The target is thioredoxin from Spirosoma.

Target sequence: MNTGRTKRLVPSVTLPVLLTFIPTDDKPYSAVQEMISELQYQLEGKIRVLKIEAAAHPAIVRSFGLQRLPAFILLLQGTELWRQEGMPNTSLLDLLPRNLLPA

Starting nanobody, numbered sequentially along the chain: QVQLVEYGGGSVQAGGYLRLSCVASGSISGIQLNGWYRQAPGKERELVASIIDESWTYYADSVKGRFTISRDNAKNTVYLQMNSLKPEDTAVYYCAAYKDGVFVISYWGQGTQVTVSS

Computed backbone of the complex, before any changes:
């Protein structure tokens, strides 16, 4: 018995937000959209998701320094925790730093 | 219903400064204050400054280094500090907001006039 103090909660009304920069090119529904939907379902209550049509917001894309689309950026209270540029070769659920999400 | 109200507009000489604020009220659960747009007479509305998640900001090239956006979520307010004002900044300034989940502007304020004289 050593760390008998209560564990620090990182719960807050502020959930991390996943910014998802979606190409607007050609597909009304795409593998990217399904991937995001799966992630929202599995992580309900643990993250917020913001979908951004990249072609409609080129200056914002530049502000994040993005060079490949689709792109995904995990933010918590203004701090970038993680990013993925380009279509992942595995699921986003596998790539996200799960230890940085609320329990 | 969501209501956005802008404050702080007015007239100032070139080189002066103004601070705009926009207060959200009503059914504001689940909305995000995005930032500021402006429209000069005979021109299309243009994005001036935007803030995402309190830390990521965008500024139009014409205002970079002169304007600063900030947001206070506890007060449901977004601010625009405008320094070194130029006559070209003369416009109606609008506050904008979107619903969580999709970055599409869904709410607009009624606007506040900013006039910069030479």
């Amino acid at each position: 018995m050593n760390t008998g103090r209560t564990k620090r909660l990182v719960p807050s009304v502020t959930l991390p937000v996943l910014l998802t920069f979606i190409p607007t090119d050609d597909k009304p529904y795409s593998a990217v959209q399904e991937m995001i939907s799966e992630l929202q379902y599995q992580l309900e209550g643990k993250i917020r998701v913001l979908k951004i049509e990249a072609a409609a917001h080129p200056a914002i894309v530049r502000s994040f320094g993005l060079q490949r689309l689709p792109a995904f950026i995990l933010l918590l209270q203004g701090t970038e925790l993680w990013r993925q540029e380009g279509m992942p070769n595995t699921s986003l659920l596998d790539l996200l730093p799960r230890n940085l999400l609320p329990a | 219903q969501v209501q956005l109200v802008e404050y702080g507009g007015g007239s100032v000489q070139a080189g002066g400064y103004l601070r705009l604020s926009c207060v959200a009220s009503g059914s504001i659960s689940g909305i995000q204050l995005n930032g500021w747009y402006r429209q000069a007479p005979g021109k299309e509305r243009e994005l001036v400054a935007s803030i995402i998640d309190e830390s990521w900001t965008y500024y139009a090239d014409s205002v970079k280094g002169r304007f600063t956006i900030s947001r206070d979520n506890a007060k449901n307010t977004v601010y625009l500090q405008m320094n070194s004002l130029k006559p070209e900044d003369t416009a109606v300034y609008y506050c904008a907001a979107y619903k969580d989940g999709v970055f599409v502007i869904s709410y607009w304020g009624q606007g506040t006039q900013v006039t910069v004289s030479s």

All structures here were modelled, and every verdict on whether an edit strengthened, weakened or maintained binding came from computation rather than measurement.

## Candidate 1: Asp100Thr

The starting nanobody served as the first reference. Its Asp100, in CDR3, only grazed the target's Arg48. Replacing it with threonine was predicted to impair binding, and the edit was dropped. The candidate could not be placed reliably on the target. Losing a negative charge near the arginine may have mattered in this setting, though the contact was faint.

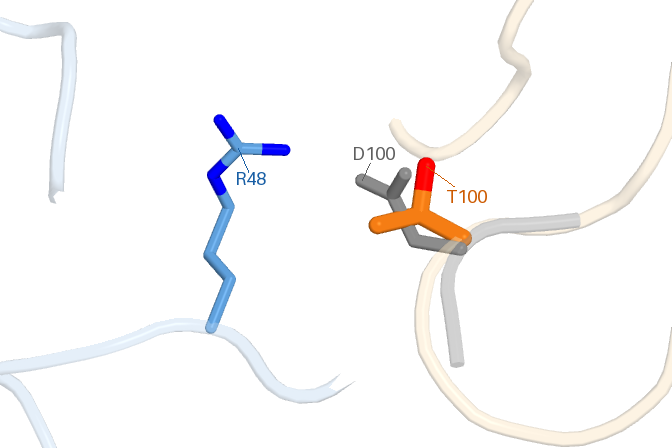
Asp100Thr near the target's Arg48, with the old side chain in gray, the new one in orange and target residues in blue. In every panel, a dashed line is a polar contact in that particular model; the text follows the consensus of the predictions, so the two can differ.

## Candidate 2: Ser106Asp

Ser106, further along CDR3, had no consistent contact with the target. With aspartate there, predicted binding improved, and this candidate became the reference. Asp106 made no lasting contact either, and the binder's Trp56 lost touch with the target's Leu75, so the contacts did not explain the gain.

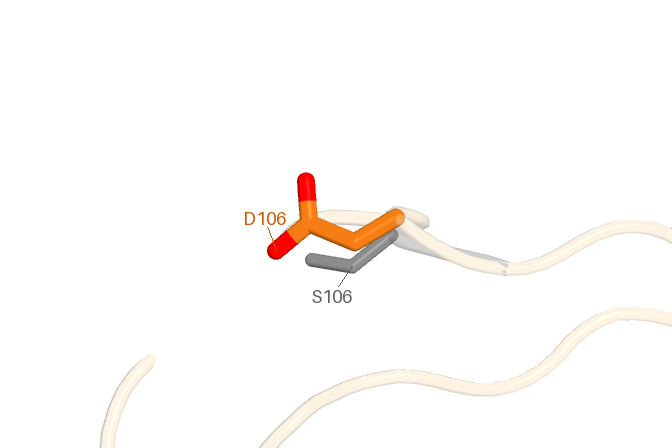
Ser106Asp, with no target residue near enough to show.

## Candidate 3: Trp56Ile

Trp56 in CDR2 rested against the target's helical residues Ser63 and Phe64. The isoleucine version ranked lower, so tryptophan stayed. The binder shifted, with Ile56 meeting Phe64 and Leu75 but not Ser63. A broad aromatic ring probably covered this largely hydrophobic patch better than a short branched chain.

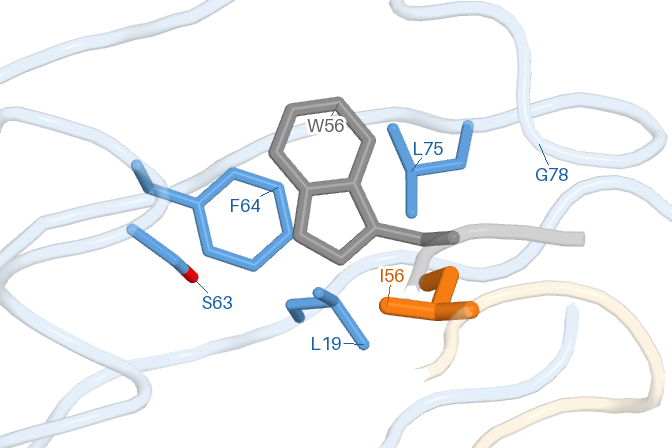
Trp56Ile among the target's Leu19, Ser63, Phe64, Leu75 and Gly78.

## Candidate 4: Ser29Gln/Ile31Leu/Tyr107Thr

Neither Ser29 and Ile31 in CDR1 nor Tyr107 in CDR3 engaged the target consistently. Changing all three reduced predicted binding, and the reference held. The replacements made no stable contacts, but the binder moved, bringing its Leu47, Trp56 and Tyr58 against the target's Ile60, Leu75 and Ser63, respectively. Those additions left the decline unexplained.

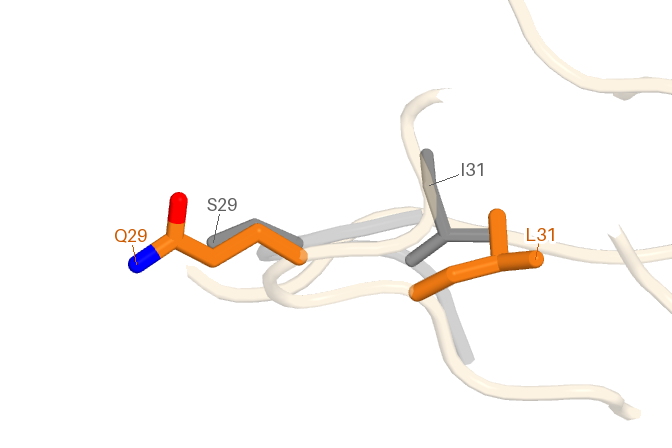
The Ser29Gln and Ile31Leu edits, with no target residue in range.

## Candidate 5: Gly101Tyr

Gly101 in CDR3 formed a hydrogen bond between its backbone and that of the target's Lys51, a strand residue. Tyrosine was predicted to impair binding and was not kept. No trustworthy bound arrangement emerged. A large ring may have been hard to accommodate where the two backbones approached so closely.

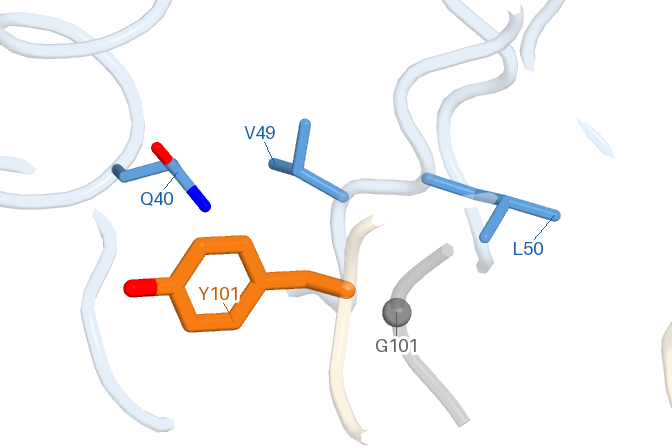
Gly101Tyr beside the target's Gln40, Val49 and Leu50.

## Candidate 6: Tyr98Val

Tyr98 in CDR3 lay against the target's Leu50. Predicted binding fell sharply with valine, and the edit was discarded. The model could not settle on a position for this binder. Valine is hydrophobic but much shorter, so it probably lacked the reach and surface of the aromatic ring.

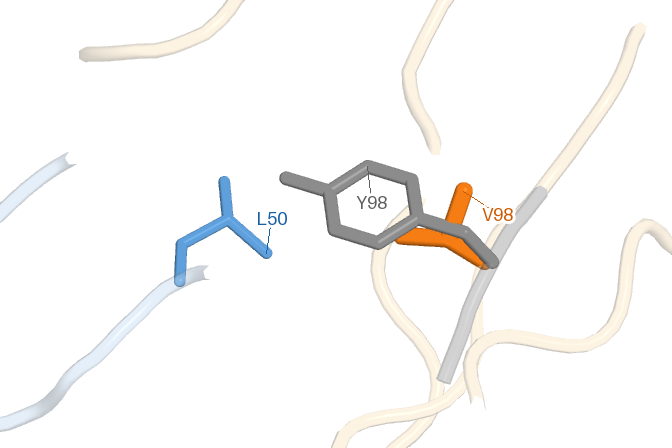
Tyr98Val next to the target's Leu50.

## Candidate 7: Val104Gly

Val104 in CDR3 had no regular partner on the target. The glycine candidate ranked higher and took over as the reference. The binder repositioned, Gly104 brushed the target's His57, and Trp56 regained the target's Leu75. Removing the side chain may have given the loop room or flexibility to sit more comfortably.

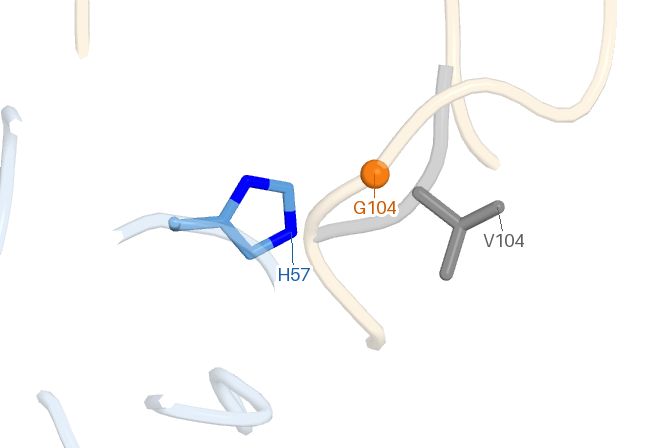
Val104Gly near the target's His57.

## Candidate 8: Phe103Ile

Phe103 in CDR3 nestled against the target's Leu50, Ile52 and His57 while pairing its backbone with Lys51. Isoleucine was predicted to impair binding severely, so the reference was unchanged. The bound position became uncertain. With the surrounding loops as they stood, the smaller side chain probably could not fill the space the ring had occupied.

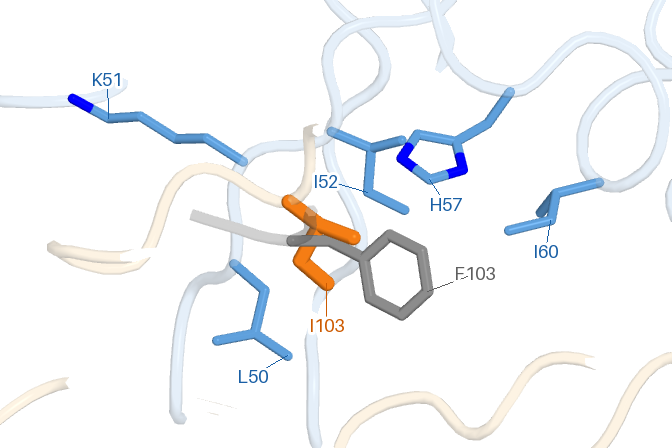
Phe103Ile among the target's Leu50, Lys51, Ile52, His57 and Ile60.

## Candidate 9: Asp53Asn/Ser55Tyr/Gly101Ser

In CDR2, Asp53 touched the target's Val17 and formed a salt bridge with Arg48, while Ser55 lay against the target's Gln77 and hydrogen-bonded to the backbone there and at Gly78. Gly101 in CDR3 paired with the target's Lys51.

The combination ranked far lower and was set aside, with no dependable model of the complex. Asparagine cannot form a salt bridge, and tyrosine is much too long to copy serine's hydrogen bonds. Either could have contributed, but the three edits were not separated.

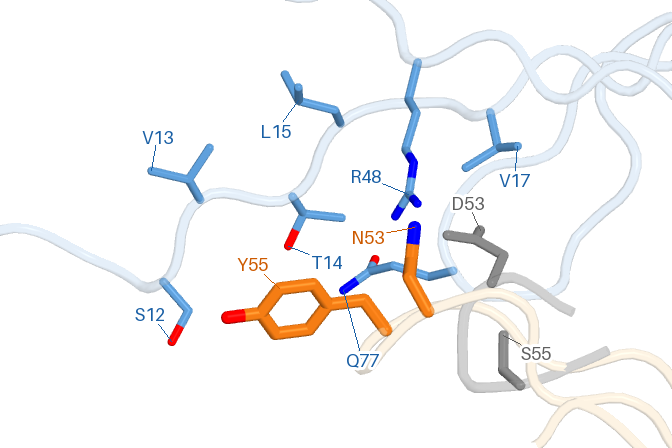
The Asp53Asn and Ser55Tyr edits, with target residues including Val17, Arg48 and Gln77.

## Candidate 10: Asp100Thr/Gly101Pro

By now Asp100 had no persistent target contact, while Gly101 still bonded to the backbone of the target's Lys51. This pair of CDR3 edits improved predicted binding, and both entered the reference.

Pro101 preserved the backbone bond, and Thr100 found no regular partner. The binder's Ile52 gained contacts with the target's Leu19 and Ile60. Proline may have stiffened the loop in a useful shape, but it was never tested alone, and the reference had changed since Asp100Thr first ranked lower.

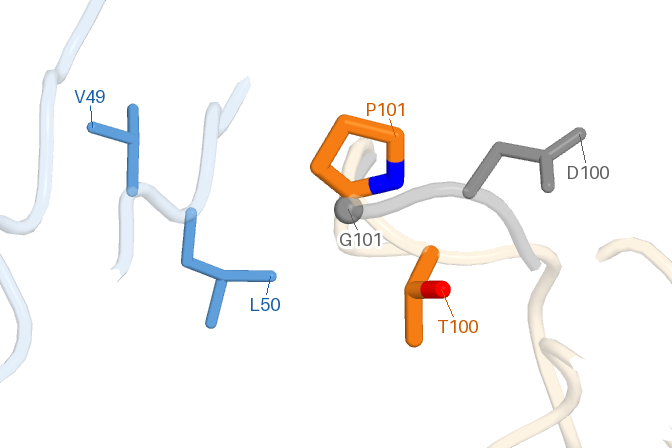
Asp100Thr/Gly101Pro beside the target's Val49 and Leu50.

## Candidate 11: Asp53Trp/Tyr58Trp/Gly104Tyr

The binder's Asp53 held the target's Val17 and Arg48, Tyr58 in CDR2 leaned on the target's Ala59 and Ser63, and Gly104 skimmed its His57. Larger aromatics at all three sites greatly reduced predicted binding, and none was retained. The candidate had no convincing placement. Crowding and loss of the salt bridge were both plausible causes.

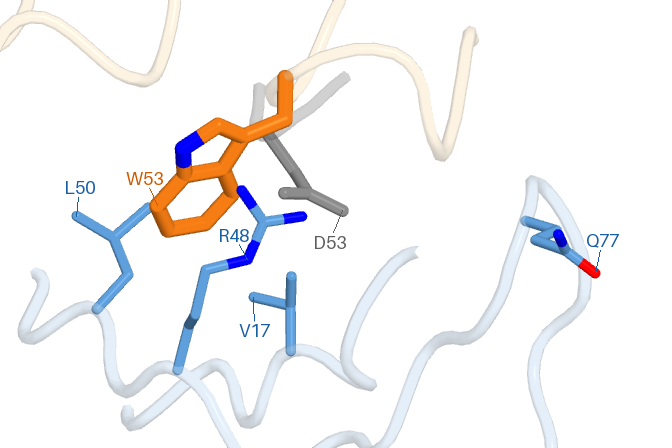
The Asp53Trp edit near the target's Val17, Arg48, Leu50 and Gln77.

## Candidate 12: Ser50Asn/Glu54Leu/Pro101Val

In CDR2, Ser50 lightly touched the target's Ile60 and Glu54 made no sustained contact. Pro101 supplied CDR3's backbone bond to the target's Lys51. The triple edit ranked much lower, leaving the reference in place. Its position on the target was unresolved. Valine may have altered the loop's shape, but the CDR2 edits could equally have been responsible.

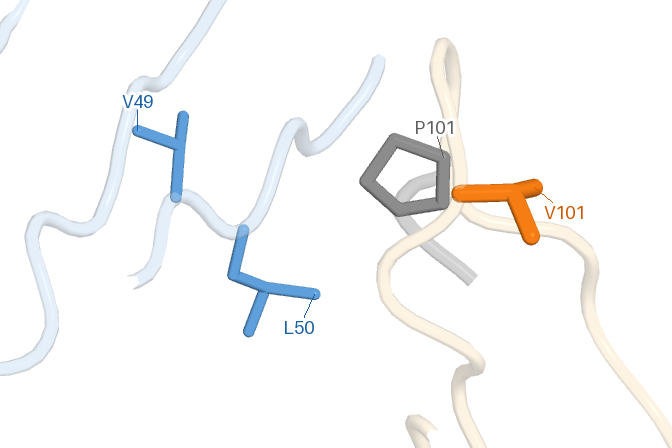
The Pro101Val edit beside the target's Val49 and Leu50.

## Candidate 13: Leu33Ile/Pro101Asp/Phe103Ile

Leu33 in CDR1 had no consistent target contact. Pro101 and Phe103 both paired with the backbone of the target's Lys51, and the phenylalanine ring met its Leu50, Ile52, His57 and Ile60. Together, the edits were predicted to improve binding, and they became part of the reference.

The interface rearranged. Ile33 now lay against the target's Ile52 and His57, Ile103 moved to its Ile22, Gln33, Lys51 and Glu53, and Asp101 just reached Lys51. The binder's Tyr98 switched from the target's Leu50 to His57, while Gln32 took up Leu50 and Trp56 added Ile60. Phe103Ile had been very costly alone; here, Ile33 may have compensated by covering part of the ring's former site.

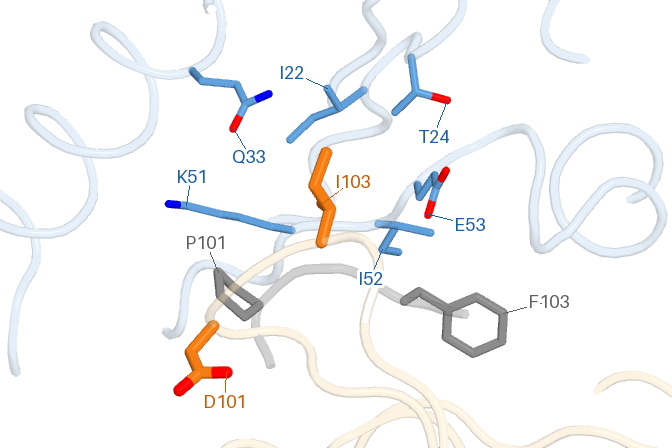
The Pro101Asp and Phe103Ile edits, with target residues including Ile22, Gln33, Lys51 and Glu53.

## Candidate 14: Gln32Leu/Tyr58Ser

Gln32 in CDR1 rested on the target's Arg48 and Leu50, and Tyr58 in CDR2 covered its Ala59. Predicted binding dropped steeply, so neither edit was carried forward.

Leu32 kept the same partners, and Ser58 hydrogen-bonded to the target's Ser63. Despite a few new contacts elsewhere, the binder's Ile33 lost the target's His57, Trp56 lost Ile60, and Thr100 lost a backbone bond it had acquired with Lys51. The gains apparently did not offset these losses and the missing ring.

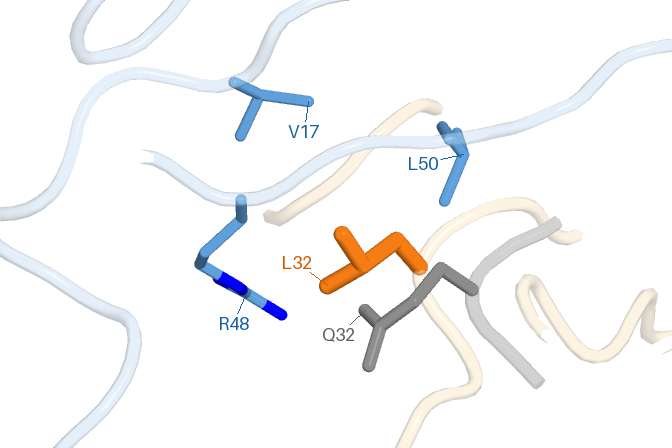
The Gln32Leu edit near the target's Val17, Arg48 and Leu50.

## Candidate 15: Gln32Gly/Lys99Asp/Val102Glu

Gln32 again started against the target's Arg48 and Leu50, while Lys99 and Val102 in CDR3 each grazed its Lys51. This candidate ranked higher and was adopted as the reference.

Gly32 and Asp99 touched their old partners only faintly, and Glu102 had no stable contact. A more negative CDR3 may have suited the positive Lys51 and Arg48, although no new salt bridge appeared and the glycine could also have helped.

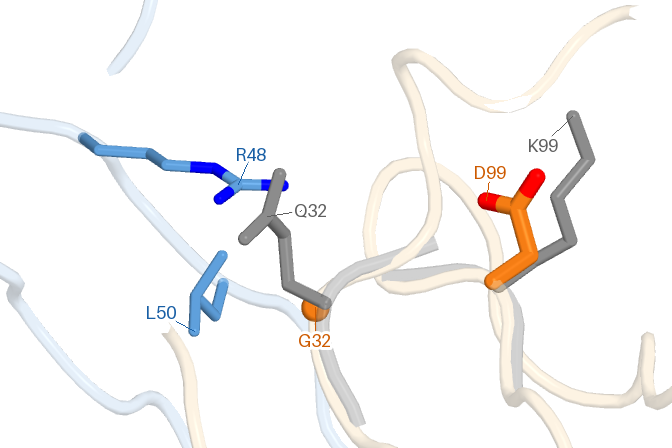
The Gln32Gly and Lys99Asp edits near the target's Arg48 and Leu50.

## Candidate 16: Ile28Thr/Tyr98Trp/Ile103Val

Ile28 in CDR1 did not regularly meet the target. In CDR3, Tyr98 lay on the target's His57, and Ile103 contacted its Ile22, Lys51, Ile52 and Glu53. Predicted binding was essentially unchanged, and the reference stayed. Thr28 made no lasting contact, Trp98 kept His57, and Val103 retained only Lys51 and Glu53. The shorter side chain seemed tolerable in this combination.

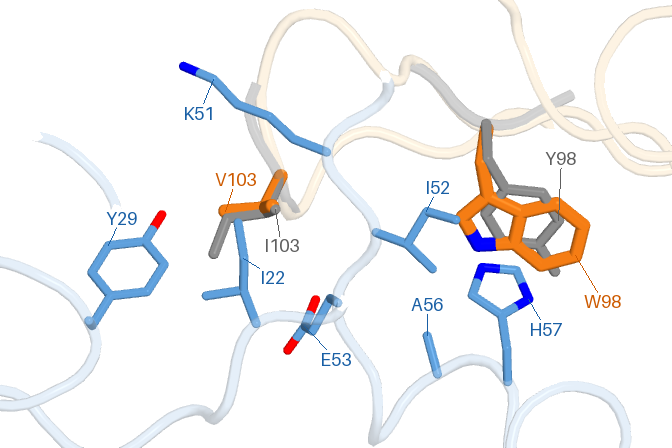
The Tyr98Trp and Ile103Val edits, with target residues including Ile22, Lys51, Glu53 and His57.

## Candidate 17: Tyr98Trp

Here the only edit was at Tyr98, the CDR3 ring against the target's His57. Tryptophan ranked about level with the reference and was not adopted. It maintained that contact, although the binder's Asp53 slipped off the target's Val17. Either aromatic ring appeared adequate for the histidine.

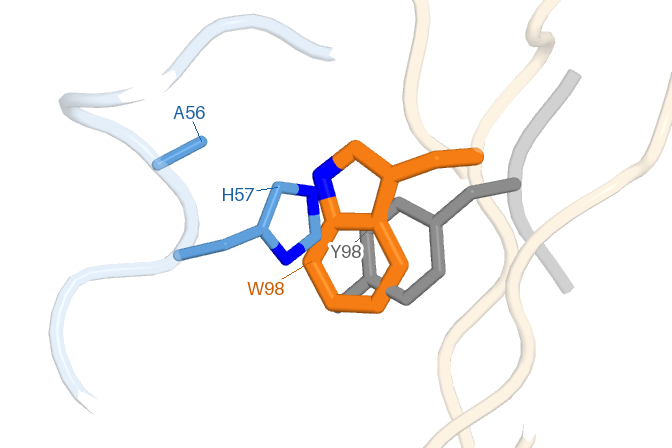
Tyr98Trp beside the target's Ala56 and His57.

## Candidate 18: Gly30Ala/Ile31Asn

In CDR1, Gly30 brushed the target's Arg48, and the backbone of Ile31 hydrogen-bonded to it. The pair was predicted to impair binding heavily and was rejected.

Ala30 had no regular contact, and Asn31 only skimmed the arginine. The binder's Ile33 also lost the target's His57, and Thr100 lost its backbone bond to Lys51. A change in CDR1's shape may have disturbed neighbouring CDR3 as well.

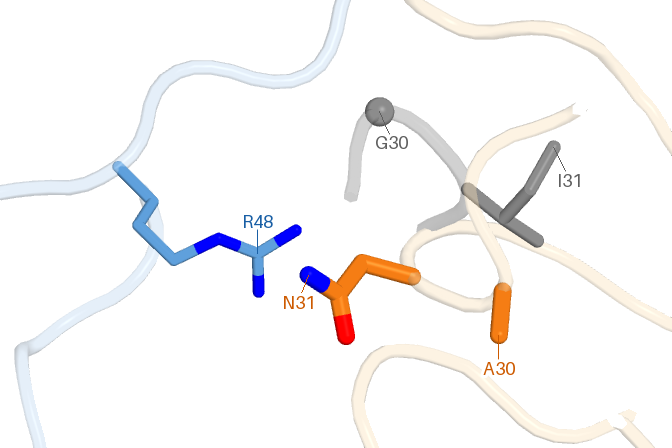
Gly30Ala/Ile31Asn next to the target's Arg48.

## The resulting design

Candidate 15 was the best overall, ranking far above the starting nanobody with a confidently modelled interface. Relative to the start, it carried Gln32Gly, Leu33Ile, Lys99Asp, Asp100Thr, Gly101Asp, Val102Glu, Phe103Ile, Val104Gly and Ser106Asp.

Final sequence: QVQLVEYGGGSVQAGGYLRLSCVASGSISGIGINGWYRQAPGKERELVASIIDESWTYYADSVKGRFTISRDNAKNTVYLQMNSLKPEDTAVYYCAAYDTDEIGIDYWGQGTQVTVSS

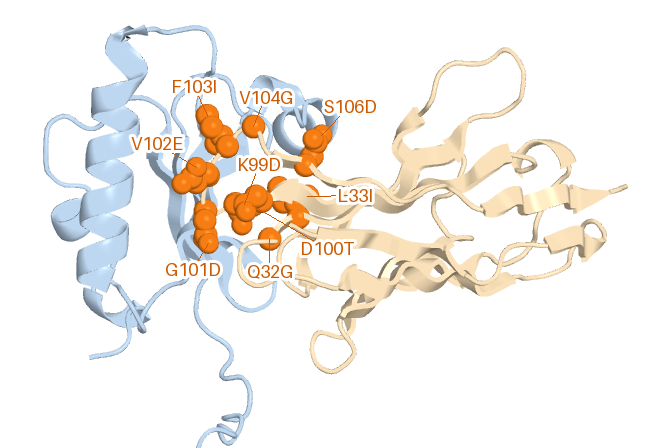
The final complex, with the target in pale blue, the binder in pale orange and side chains that differ from the start as orange spheres.

## What the target wants

The predictions favored hydrophobic cover for the target's Leu19, Ile52, Ile60, Phe64 and Leu75, supplied by the binder's Ile33, Ile52 and especially the broad ring of Trp56. They also favored an aromatic at binder position 98, against the target's His57. Tyr58 covered the target's Ala59, and both candidates that replaced it, alongside other edits, ranked far lower.

Polar contacts completed the modelled interface. The target's Arg48 took a salt bridge from Asp53 and a backbone hydrogen bond from Ile31, while the small Ser55 bonded to the backbone of the target's Gly78. CDR3 followed the target's strand, with the backbones of Thr100 and Gly104 bonding to Lys51 and Glu53, and Ile103 reaching Ile22. An acidic CDR3 with glycine at 104 ranked well. The binder's framework Arg71 remained close to the like-charged Arg48, a possible liability that went untested.

The predictions argued against small replacements for the rings at binder positions 56 and 98, tyrosine at 101, and combinations that removed Asp53 or disrupted the backbone bonds. Context mattered too: the models favored threonine at 100 and isoleucine at 103 only when neighbouring residues changed with them.